The target is a DUF7848 domain-containing protein from an unclassified Streptomyces.

Target sequence: MSRALLRYVRHRIAQHPDTDVTYEAECLHCQWKATPSTDGAAVDVECMSHTGRSNHRGFRRICTSFAMVVRDDGQAPVMPGDGEQHSRPREGPTALA

Starting nanobody: ELQLVESGGGLVQAGGSLTVSCAASGFTFRYFRMHWSRQAPGKERELVATISAGGNAEYADTVKGRFTISRDNAKNTLYLQMNSLKPEDTAMYYCARRNLFDLDYFYWGQGTQVTVSG

Predicted starting complex, target first:
């Protein structure tokens, strides 16, 4: 019993804690773009307003999110200042653009 | 390359106000929660405020009600408005973004010094 439970820790997909889902839109008829927003309905309103001004009706919509696989064992992500562990800026492979 | 450049620090009298700014580049600013931290001489670096990509702010108890974090996603700029300043607020103030690959690691700017004289 215990050996199988230790190997089979559940995991889940979670939104990366320092990101939000963002929404964007681009007109298919010209170079107009909506203001990016975390409120998808607000982006849609901007698109409808663009149609009212331009009679352009087609848009590409873009949704961007970042996710992590996390263990489902109650461990919380570390926040800045939590647990007294703060990193100074360090050069590393992941710091390169 | 990722860069965070703080500015706007200076000397201010107790009870005064000051706004510090952080110019961000090398990443898509609008996607990320951003943070202000500070470090006083001889003390550990501490979280001051954090703001989500959508503008939801949280504050350390020591600054709640006196400090306001904000962001301008069009200008890639983070702000901290500090009111009712106390000598205890004297510190180097750092703008920070969490690493996407390691939640225990942050990128920090060079900092901007805030000195509150009483």
């Amino acid at each position: 019993m215990s050996r199988a439970l230790l190997r089979y820790v559940r995991h889940r997909i979670a939104q990366h804690p320092d990101t939000d889902v963002t929404y964007e839109a681009e007109c298919l008829h010209c170079q107009w773009k909506a203001t990016p927003s975390t409120d998808g309905a607000a982006v849609d309103v901007e698109c409808m307003s663009h149609t009212g001004r331009s009679n352009h009706r087609g848009f590409r919509r873009i949704c961007t999110s970042f996710a992590m696989v996390v263990r489902d064992d109650g461990q919380a992500p570390v926040m800045p200042g939590d647990g007294e562990q703060h990193s100074r800026p360090r050069e590393g492979p992941t710091a390169l653009a | 390359e990722l860069q965070l450049v703080e500015s706007g620090g200076g000397l201010v009298q107790a009870g005064g106000s000051l706004t510090v700014s952080c110019a961000a580049s090398g990443f898509t600013f609008r996607y990320f929660r951003m943070h202000w931290s500070r470090q006083a001489p001889g003390k550990e670096r501490e979280l001051v405020a954090t703001i989500s990509a959508g503008g939801n702010a949280e504050y350390a108890d020591t600054v709640k009600g006196r400090f306001t974090i904000s962001r301008d996603n069009a200008k890639n700029t983070l702000y901290l408005q500090m009111n009712s300043l106390k000598p205890e607020d004297t510190a180097m103030y750092y703008c920070a973004r969490r690493n996407l690959f390691d939640l225990d690691y942050f990128y920090w700017g060079q900092g901007t010094q805030v000195t509150v004289s009483g």

All structures and binding effects described here are computed, and none has been measured.

## Design 1: R30→K + R33→K + A53→K

In the starting binder, which is the current lead, CDR1 residue R30 forms a salt bridge with target E24 and rests on target P36. Binder R33 holds target D18 through a salt bridge, packing and a backbone-to-backbone hydrogen bond. In CDR2, A53 lies against target D20 and hydrogen-bonds to it through the backbone.

The triple mutant is a poorer predicted binder, with no reliable pose. Keeping positive charge at 30 and 33 is apparently not enough, though the much longer side chain at 53 could also be responsible.

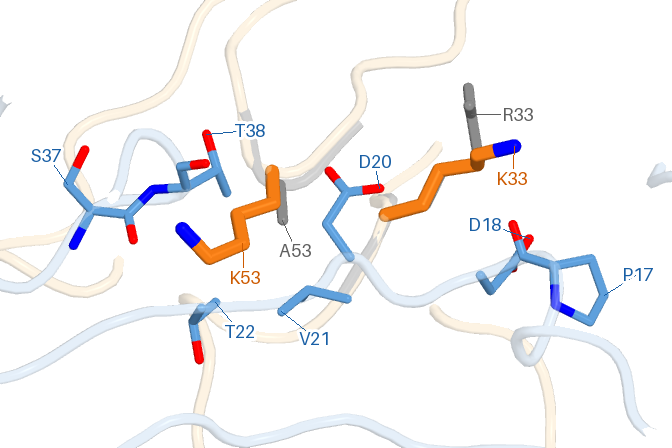
R33→K and A53→K are laid onto the earlier pose near target D18, D20 and T38, with old side chains gray, new ones orange and target residues blue. Each close-up shows one of several predicted models, with close polar atoms joined by dashes; the description keeps to bonds found in a majority of the models.

## Design 2: D104→S

Binder D104, in CDR3, sits against target V78. Serine shortens the side chain and removes its charge.

Predicted affinity is essentially unchanged, so the current lead keeps D104. The pose shifts, and S104 makes a main-chain hydrogen bond with the backbone of target T94. One contact may compensate for the other, and the negative charge seems dispensable.

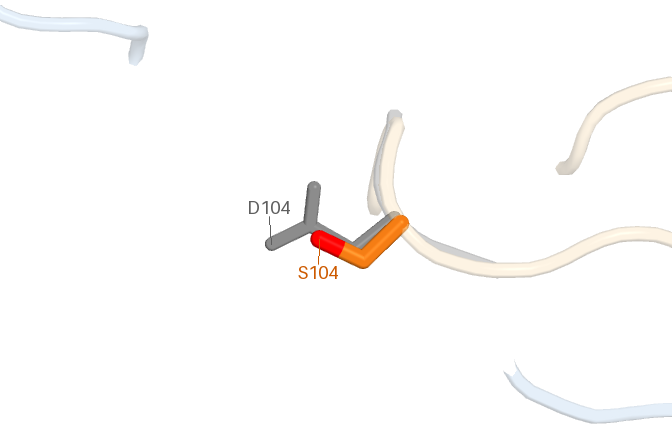
D104→S is shown with the old binder laid onto the new pose.

## Design 3: G54→T + L100→M

The backbone of binder G54, in CDR2, hydrogen-bonds to target D20. In CDR3, L100 leans on target H16 and makes a backbone hydrogen bond to it.

Together these mutations are expected to reduce affinity, and the complex is too uncertain to read contacts from. Threonine may restrict a backbone shape that glycine allows, or flexible methionine may fit less well than leucine.

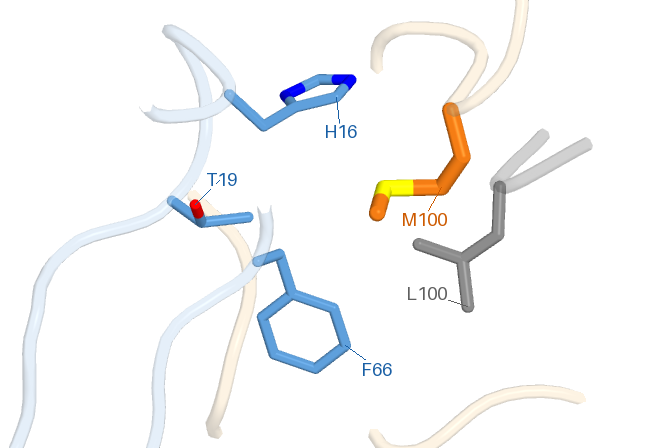
L100→M is shown with target H16, T19 and F66.

## Design 4: R33→Q + F101→L

Glutamine removes the charge that binder R33 pairs with target D18. The other site, F101 in CDR3, only grazes target T94.

The predicted effect is negative, and no dependable pose emerges. R33 has far more contact to lose, which makes it the likelier cause, but the two mutations are not tested separately.

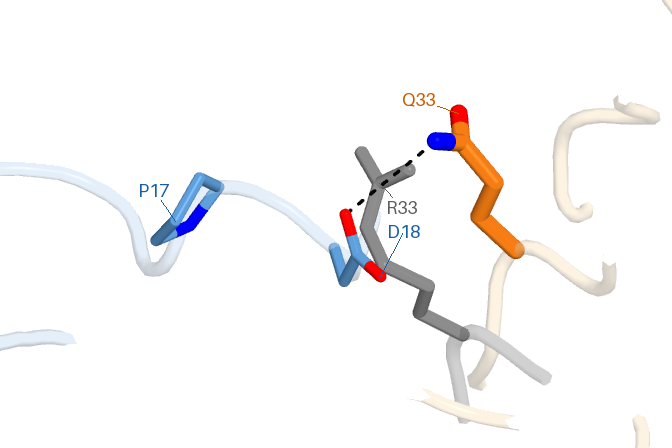
R33→Q appears beside target P17 and D18.

## Design 5: Y31→F + L100→Q + Y107→F

Binder Y31, in CDR1, lies across target T22, T64 and F66 and hydrogen-bonds to target E24. In CDR3, Y107 hydrogen-bonds to the target backbone at T94 and A95. Both lose their hydroxyls, while binder L100, against target H16, becomes polar.

The modelled interaction gets weaker, and the binder cannot be placed with confidence. Lost hydroxyl bonds or poorer packing at 100 could each explain this.

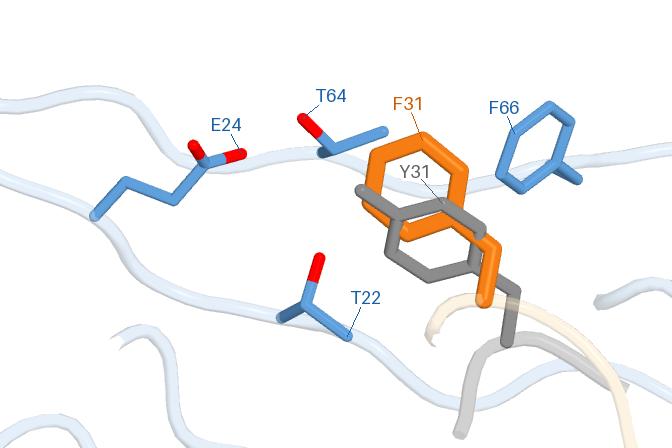
Y31→F is shown among target T22, E24, T64 and F66.

## Design 6: A53→Q

This time binder A53 changes alone. It sits against target D20, which also hydrogen-bonds with the CDR2 backbone.

Glutamine here is expected to reduce affinity. There is no trustworthy pose to inspect, but a longer side chain plausibly keeps the loop from approaching target D20. That would also fit the lysine in design 1.

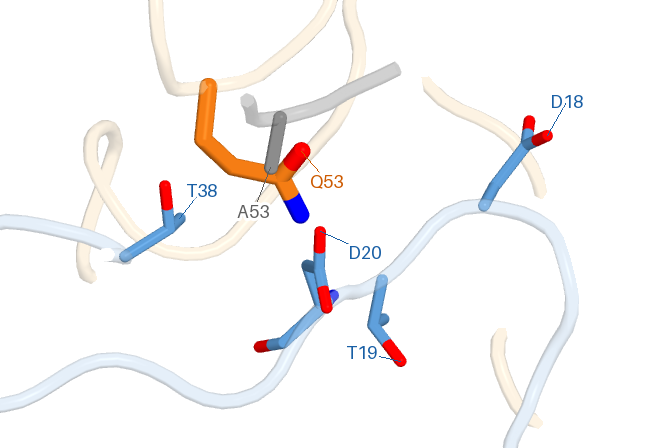
A53→Q is shown with target D18, T19, D20 and T38.

## Design 7: L100→P

Binder L100 meets target H16 through both packing and a backbone hydrogen bond.

With proline there, the nanobody is a poorer predicted binder and has no well-defined placement. Proline lacks a backbone NH, constrains the loop and reaches less far than leucine, so it could disturb both kinds of contact.

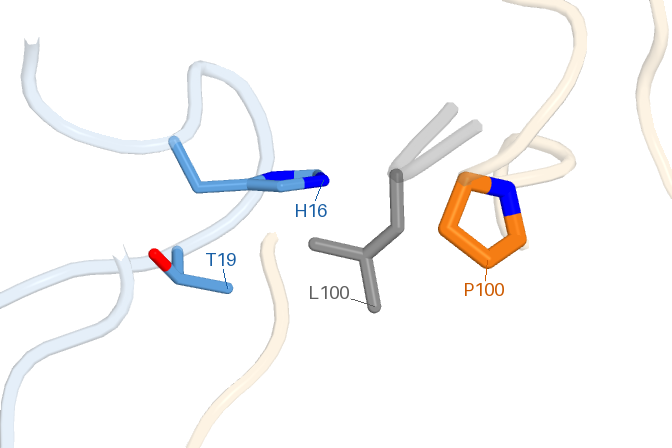
L100→P appears next to target H16 and T19.

## Design 8: R33→S + L100→K + F101→P

These mutations affect binder R33, paired with target D18; binder L100, against target H16; and binder F101, which just brushes target T94.

Their combined predicted effect is negative, and the new contacts cannot be assigned. Serine cannot form the salt bridge, lysine puts a charge at a packing position, and proline may reshape CDR3. Any of these could contribute.

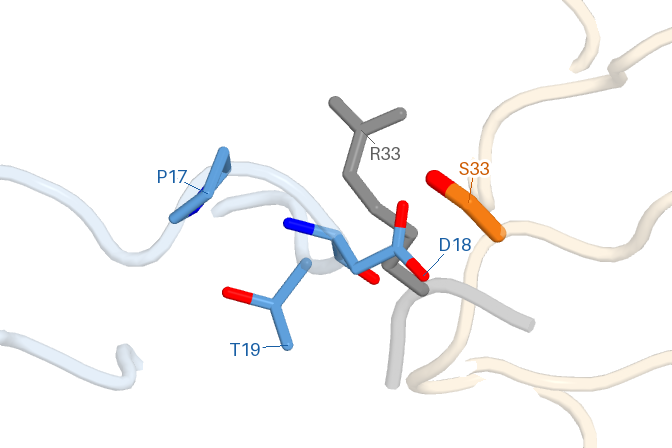
R33→S is shown with target P17, D18 and T19.

## Design 9: R98→Y

Binder R98, in CDR3, links two target loop segments. It forms a salt bridge with target D18, hydrogen-bonds to the backbone of target V78, and packs against target D18 and P80.

Tyrosine makes the modelled interaction weaker, with no convincing pose. As a single mutation, this points directly to position 98. A neutral ring probably cannot replace a guanidinium group that serves a carboxylate and a backbone carbonyl at once.

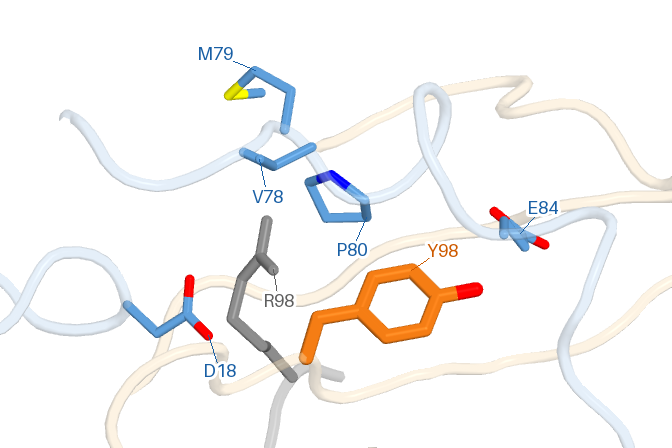
R98→Y is shown near target D18, V78 and P80.

## Design 10: S52→G + F101→Y + L103→F

Binder S52, in CDR2, and F101 make only glancing contact with target D20 and T94, respectively. Binder L103, in CDR3, nestles among target H16, P17, M68 and P77.

The result is a poorer predicted binder whose position on the target is unresolved. Phenylalanine may be too bulky at 103, although a looser CDR2 or the added hydroxyl at 101 cannot be excluded.

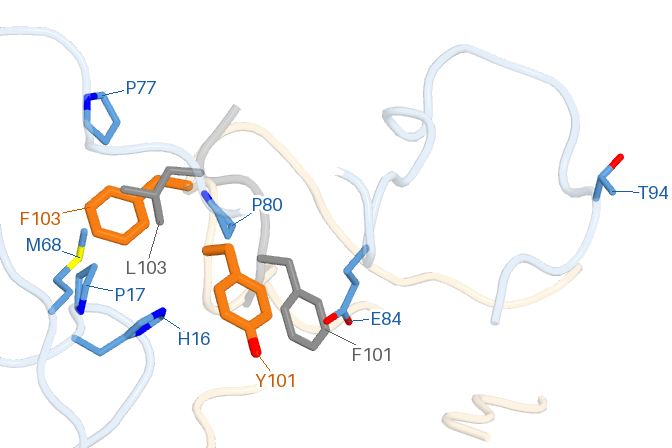
L103→F and F101→Y are shown with target H16, P17, M68, P77 and T94.

## Design 11: R98→Q + Y107→L

Binder R98 connects target D18 and V78, while binder Y107 bonds to the target backbone at T94 and A95.

This pair is expected to reduce affinity, so the starting sequence remains the current lead. No reliable geometry is available. Glutamine can donate hydrogen bonds but has no charge, which fits a need for arginine at 98, though the lost tyrosine may also matter.

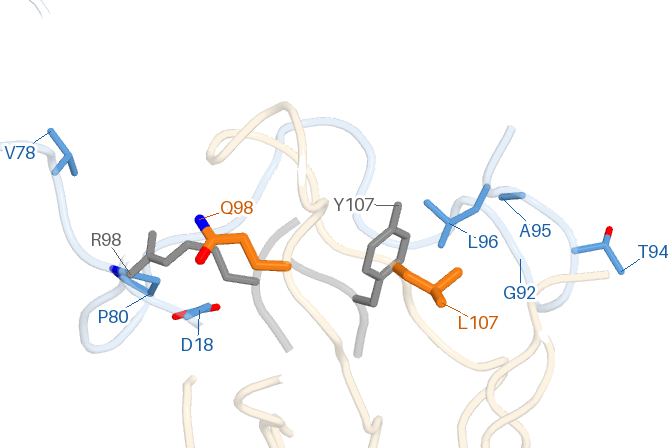
R98→Q and Y107→L appear with target D18, V78, T94 and A95.

## Design 12: R30→I + F101→N + Y105→H

Binder R30 pairs with target E24 and touches target P36. In CDR3, F101 hardly reaches target T94, and Y105 rests against target R90.

The modelled interaction gets stronger, and all three mutations enter the current lead. In a shifted pose, I30 keeps the contact with target P36 but has no salt bridge, N101 has no persistent partner, and H105 skims target S87. These contacts do not explain the gain, which may come from the overall repositioning.

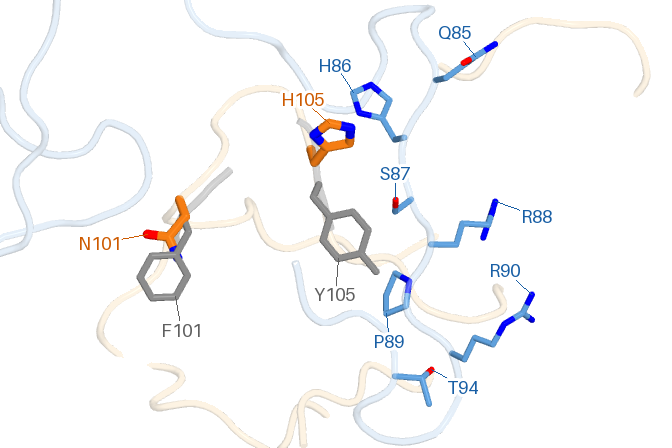
Y105→H and F101→N are shown near target S87, R90 and T94.

## Design 13: R98→N + L100→E + F106→Y

In the current lead, binder R98 still joins target D18 and V78, and binder L100 touches target F66 as well as H16. F106, also in CDR3, covers target V78, M79 and P80.

The predicted effect is strongly negative, and no credible pose is found. Removing a positive charge and adding a negative one near target D18 is a plausible cause. The extra hydroxyl at 106 may also suit its nonpolar surroundings poorly.

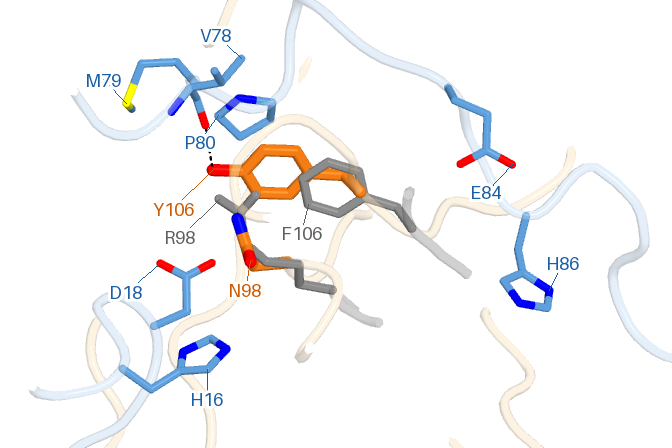
F106→Y and R98→N are shown with target D18, V78, M79 and P80.

## Design 14: I30→Y + N101→I

Binder I30 touches only target P36, and binder N101 has no stable contact with the target.

This is a better predicted binder and becomes the current lead. Y30 packs against target E24 and P36 and hydrogen-bonds to that glutamate, while binder F106 gains contact with target E84. I101 remains without a steady partner. Tyrosine, offering both a ring and a hydroxyl, is the likelier contributor, but an indirect effect from 101 is possible.

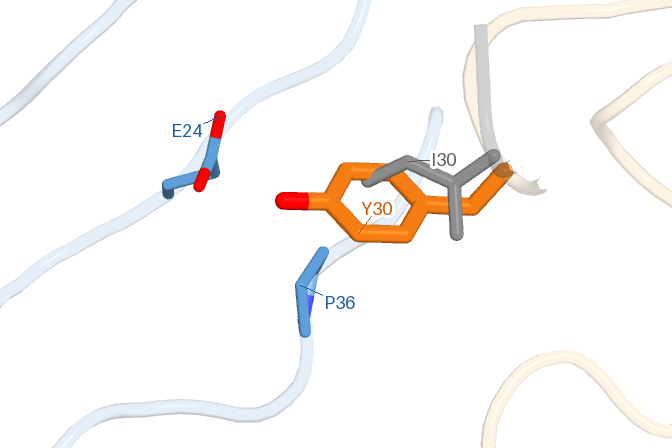
I30→Y appears beside target E24 and P36.

## Design 15: R33→N + L100→W + F106→L

Binder R33 now meets target D18 through packing and a bond between their backbones. Binder L100 lies on target H16 and F66, and binder F106 spans target V78, M79, P80 and E84.

The modelled interaction gets much weaker. N33 and W100 keep their predecessors' contacts, and N33 adds a hydrogen bond to target D18, but L106 has no lasting hold on the target. The pose shifts, and binder framework residues S37 and L47 lose their contacts with target P80. This suggests that the ring at 106 helps seat that target loop against the framework, although bulky W100 could also drive the shift.

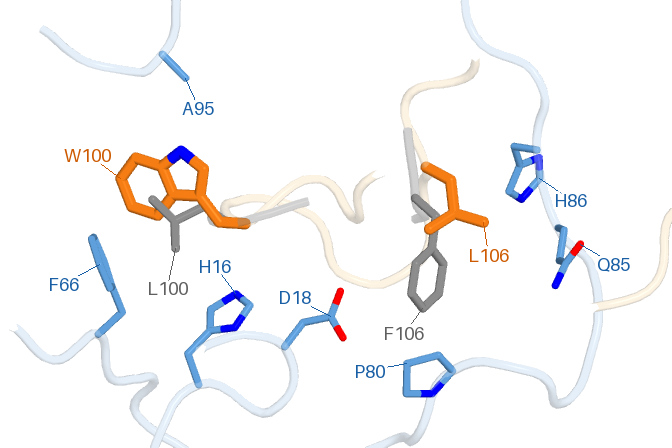
F106→L and L100→W are shown with target H16, F66 and P80.

## Design 16: L103→I

Binder L103 contacts target H16, P17 and M68. Isoleucine keeps its size and hydrophobicity but branches closer to the backbone.

The swap is expected to enhance affinity and is carried forward. I103 itself packs only against target M68. Elsewhere, binder R98 gains contact with target P17 and binder D104 with target V78, while binder L47 loses its backbone bond to target P80. The benefit may lie in how the rest of CDR3 settles, since the mutated residue touches less than before.

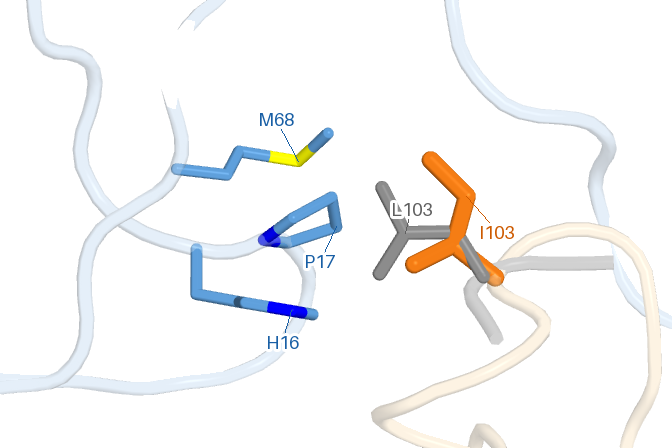
L103→I is shown among target H16, P17 and M68.

## Design 17: Y30→H + S52→Y + R98→V

Binder Y30 engages target E24 and P36, and binder S52 scarcely meets target D20. Binder R98 packs against target P17 and D18, keeping its salt bridge and its bond to the target V78 backbone.

The predicted effect is negative, so the current lead stays. H30 preserves the tyrosine's contacts and Y52 remains marginal. V98 touches target H16 and D18 but makes neither polar link.

As the pose shifts, binder Y31 trades contacts with target D20 and T22 for a hydrogen bond to E24, binder F32 moves from target T19 to F66, and binder R33 regains its salt bridge with target D18. That apparently does not make up for losing R98, a reading consistent with every other replacement there.

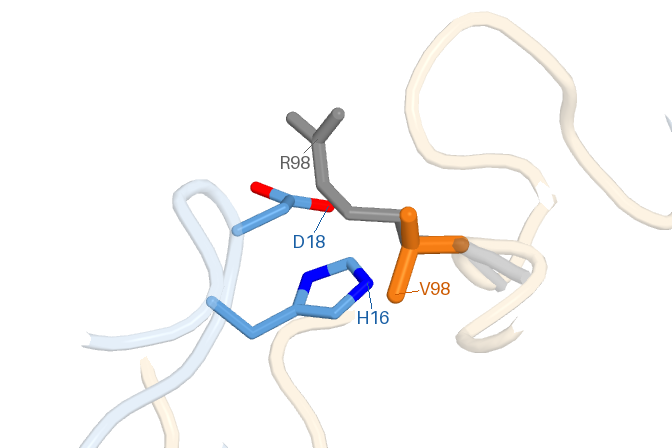
R98→V appears near target H16 and D18, with the old binder laid onto the new pose.

## Design 18: Y107→F

In the current lead, binder Y107 rests on target E91. Phenylalanine removes only its hydroxyl.

The predicted effect is neutral, and Y107 is retained. F107 keeps the contact with target E91 and adds one with target A95, so the hydroxyl seems to contribute little in this pose.

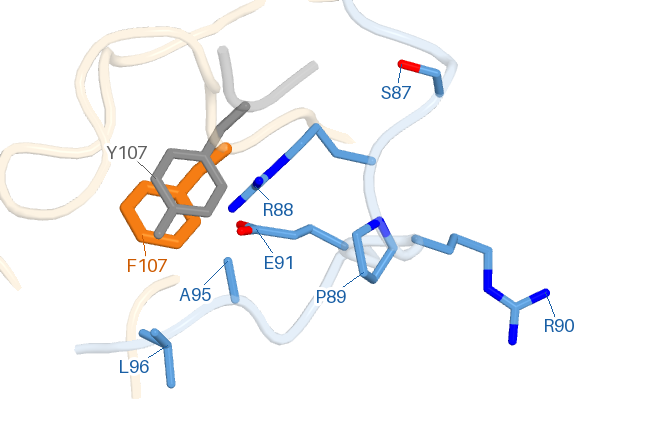
Y107→F is shown with target R90, E91, A95 and L96.

## What the predictions favor

The best overall is design 16, which carries R30→Y + F101→I + L103→I + Y105→H relative to the start. It is a far better predicted binder than the starting nanobody, and its interface is modelled with moderate confidence.

Final sequence, numbered sequentially like all positions here rather than by an antibody scheme: ELQLVESGGGLVQAGGSLTVSCAASGFTFYYFRMHWSRQAPGKERELVATISAGGNAEYADTVKGRFTISRDNAKNTLYLQMNSLKPEDTAMYYCARRNLIDIDHFYWGQGTQVTVSG

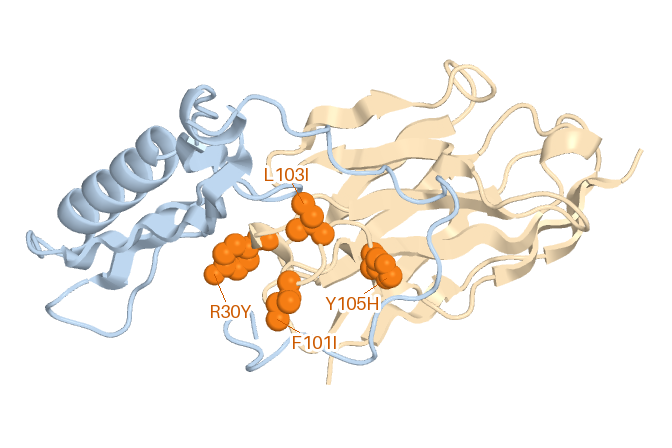
The final complex has the target in pale blue and the binder in pale orange, with side chains that differ from the start as orange spheres.

The predictions favor a binder that grips the target's H16 to D20 loop and its V78 to P80 segment together. Arginine at binder 98 links the two, and every design that replaces it fares worse. Binder R33 and H35 add hydrogen bonds to target D18, while small residues at binder 53 and 54 appear to let the backbone reach target D20.

Around that polar center, the preferred binder side chains are aromatic or aliphatic: Y30 on target E24 and P36, Y31 on target T22, T64 and F66, L100 on target H16 and F66, and I103 on target M68. Binder F106, supported by framework L47 and W108, covers the region around target P80. Binder 101 needs no steady contact, and serine at 104 and phenylalanine at 107 are tolerated where tried.

The clearest things to avoid are replacing binder R98, putting a long side chain at 53 and placing proline at 100. Replacing binder R33 or F106, or making 100 polar or charged, also accompanies weaker predicted binding, though only ever alongside other mutations.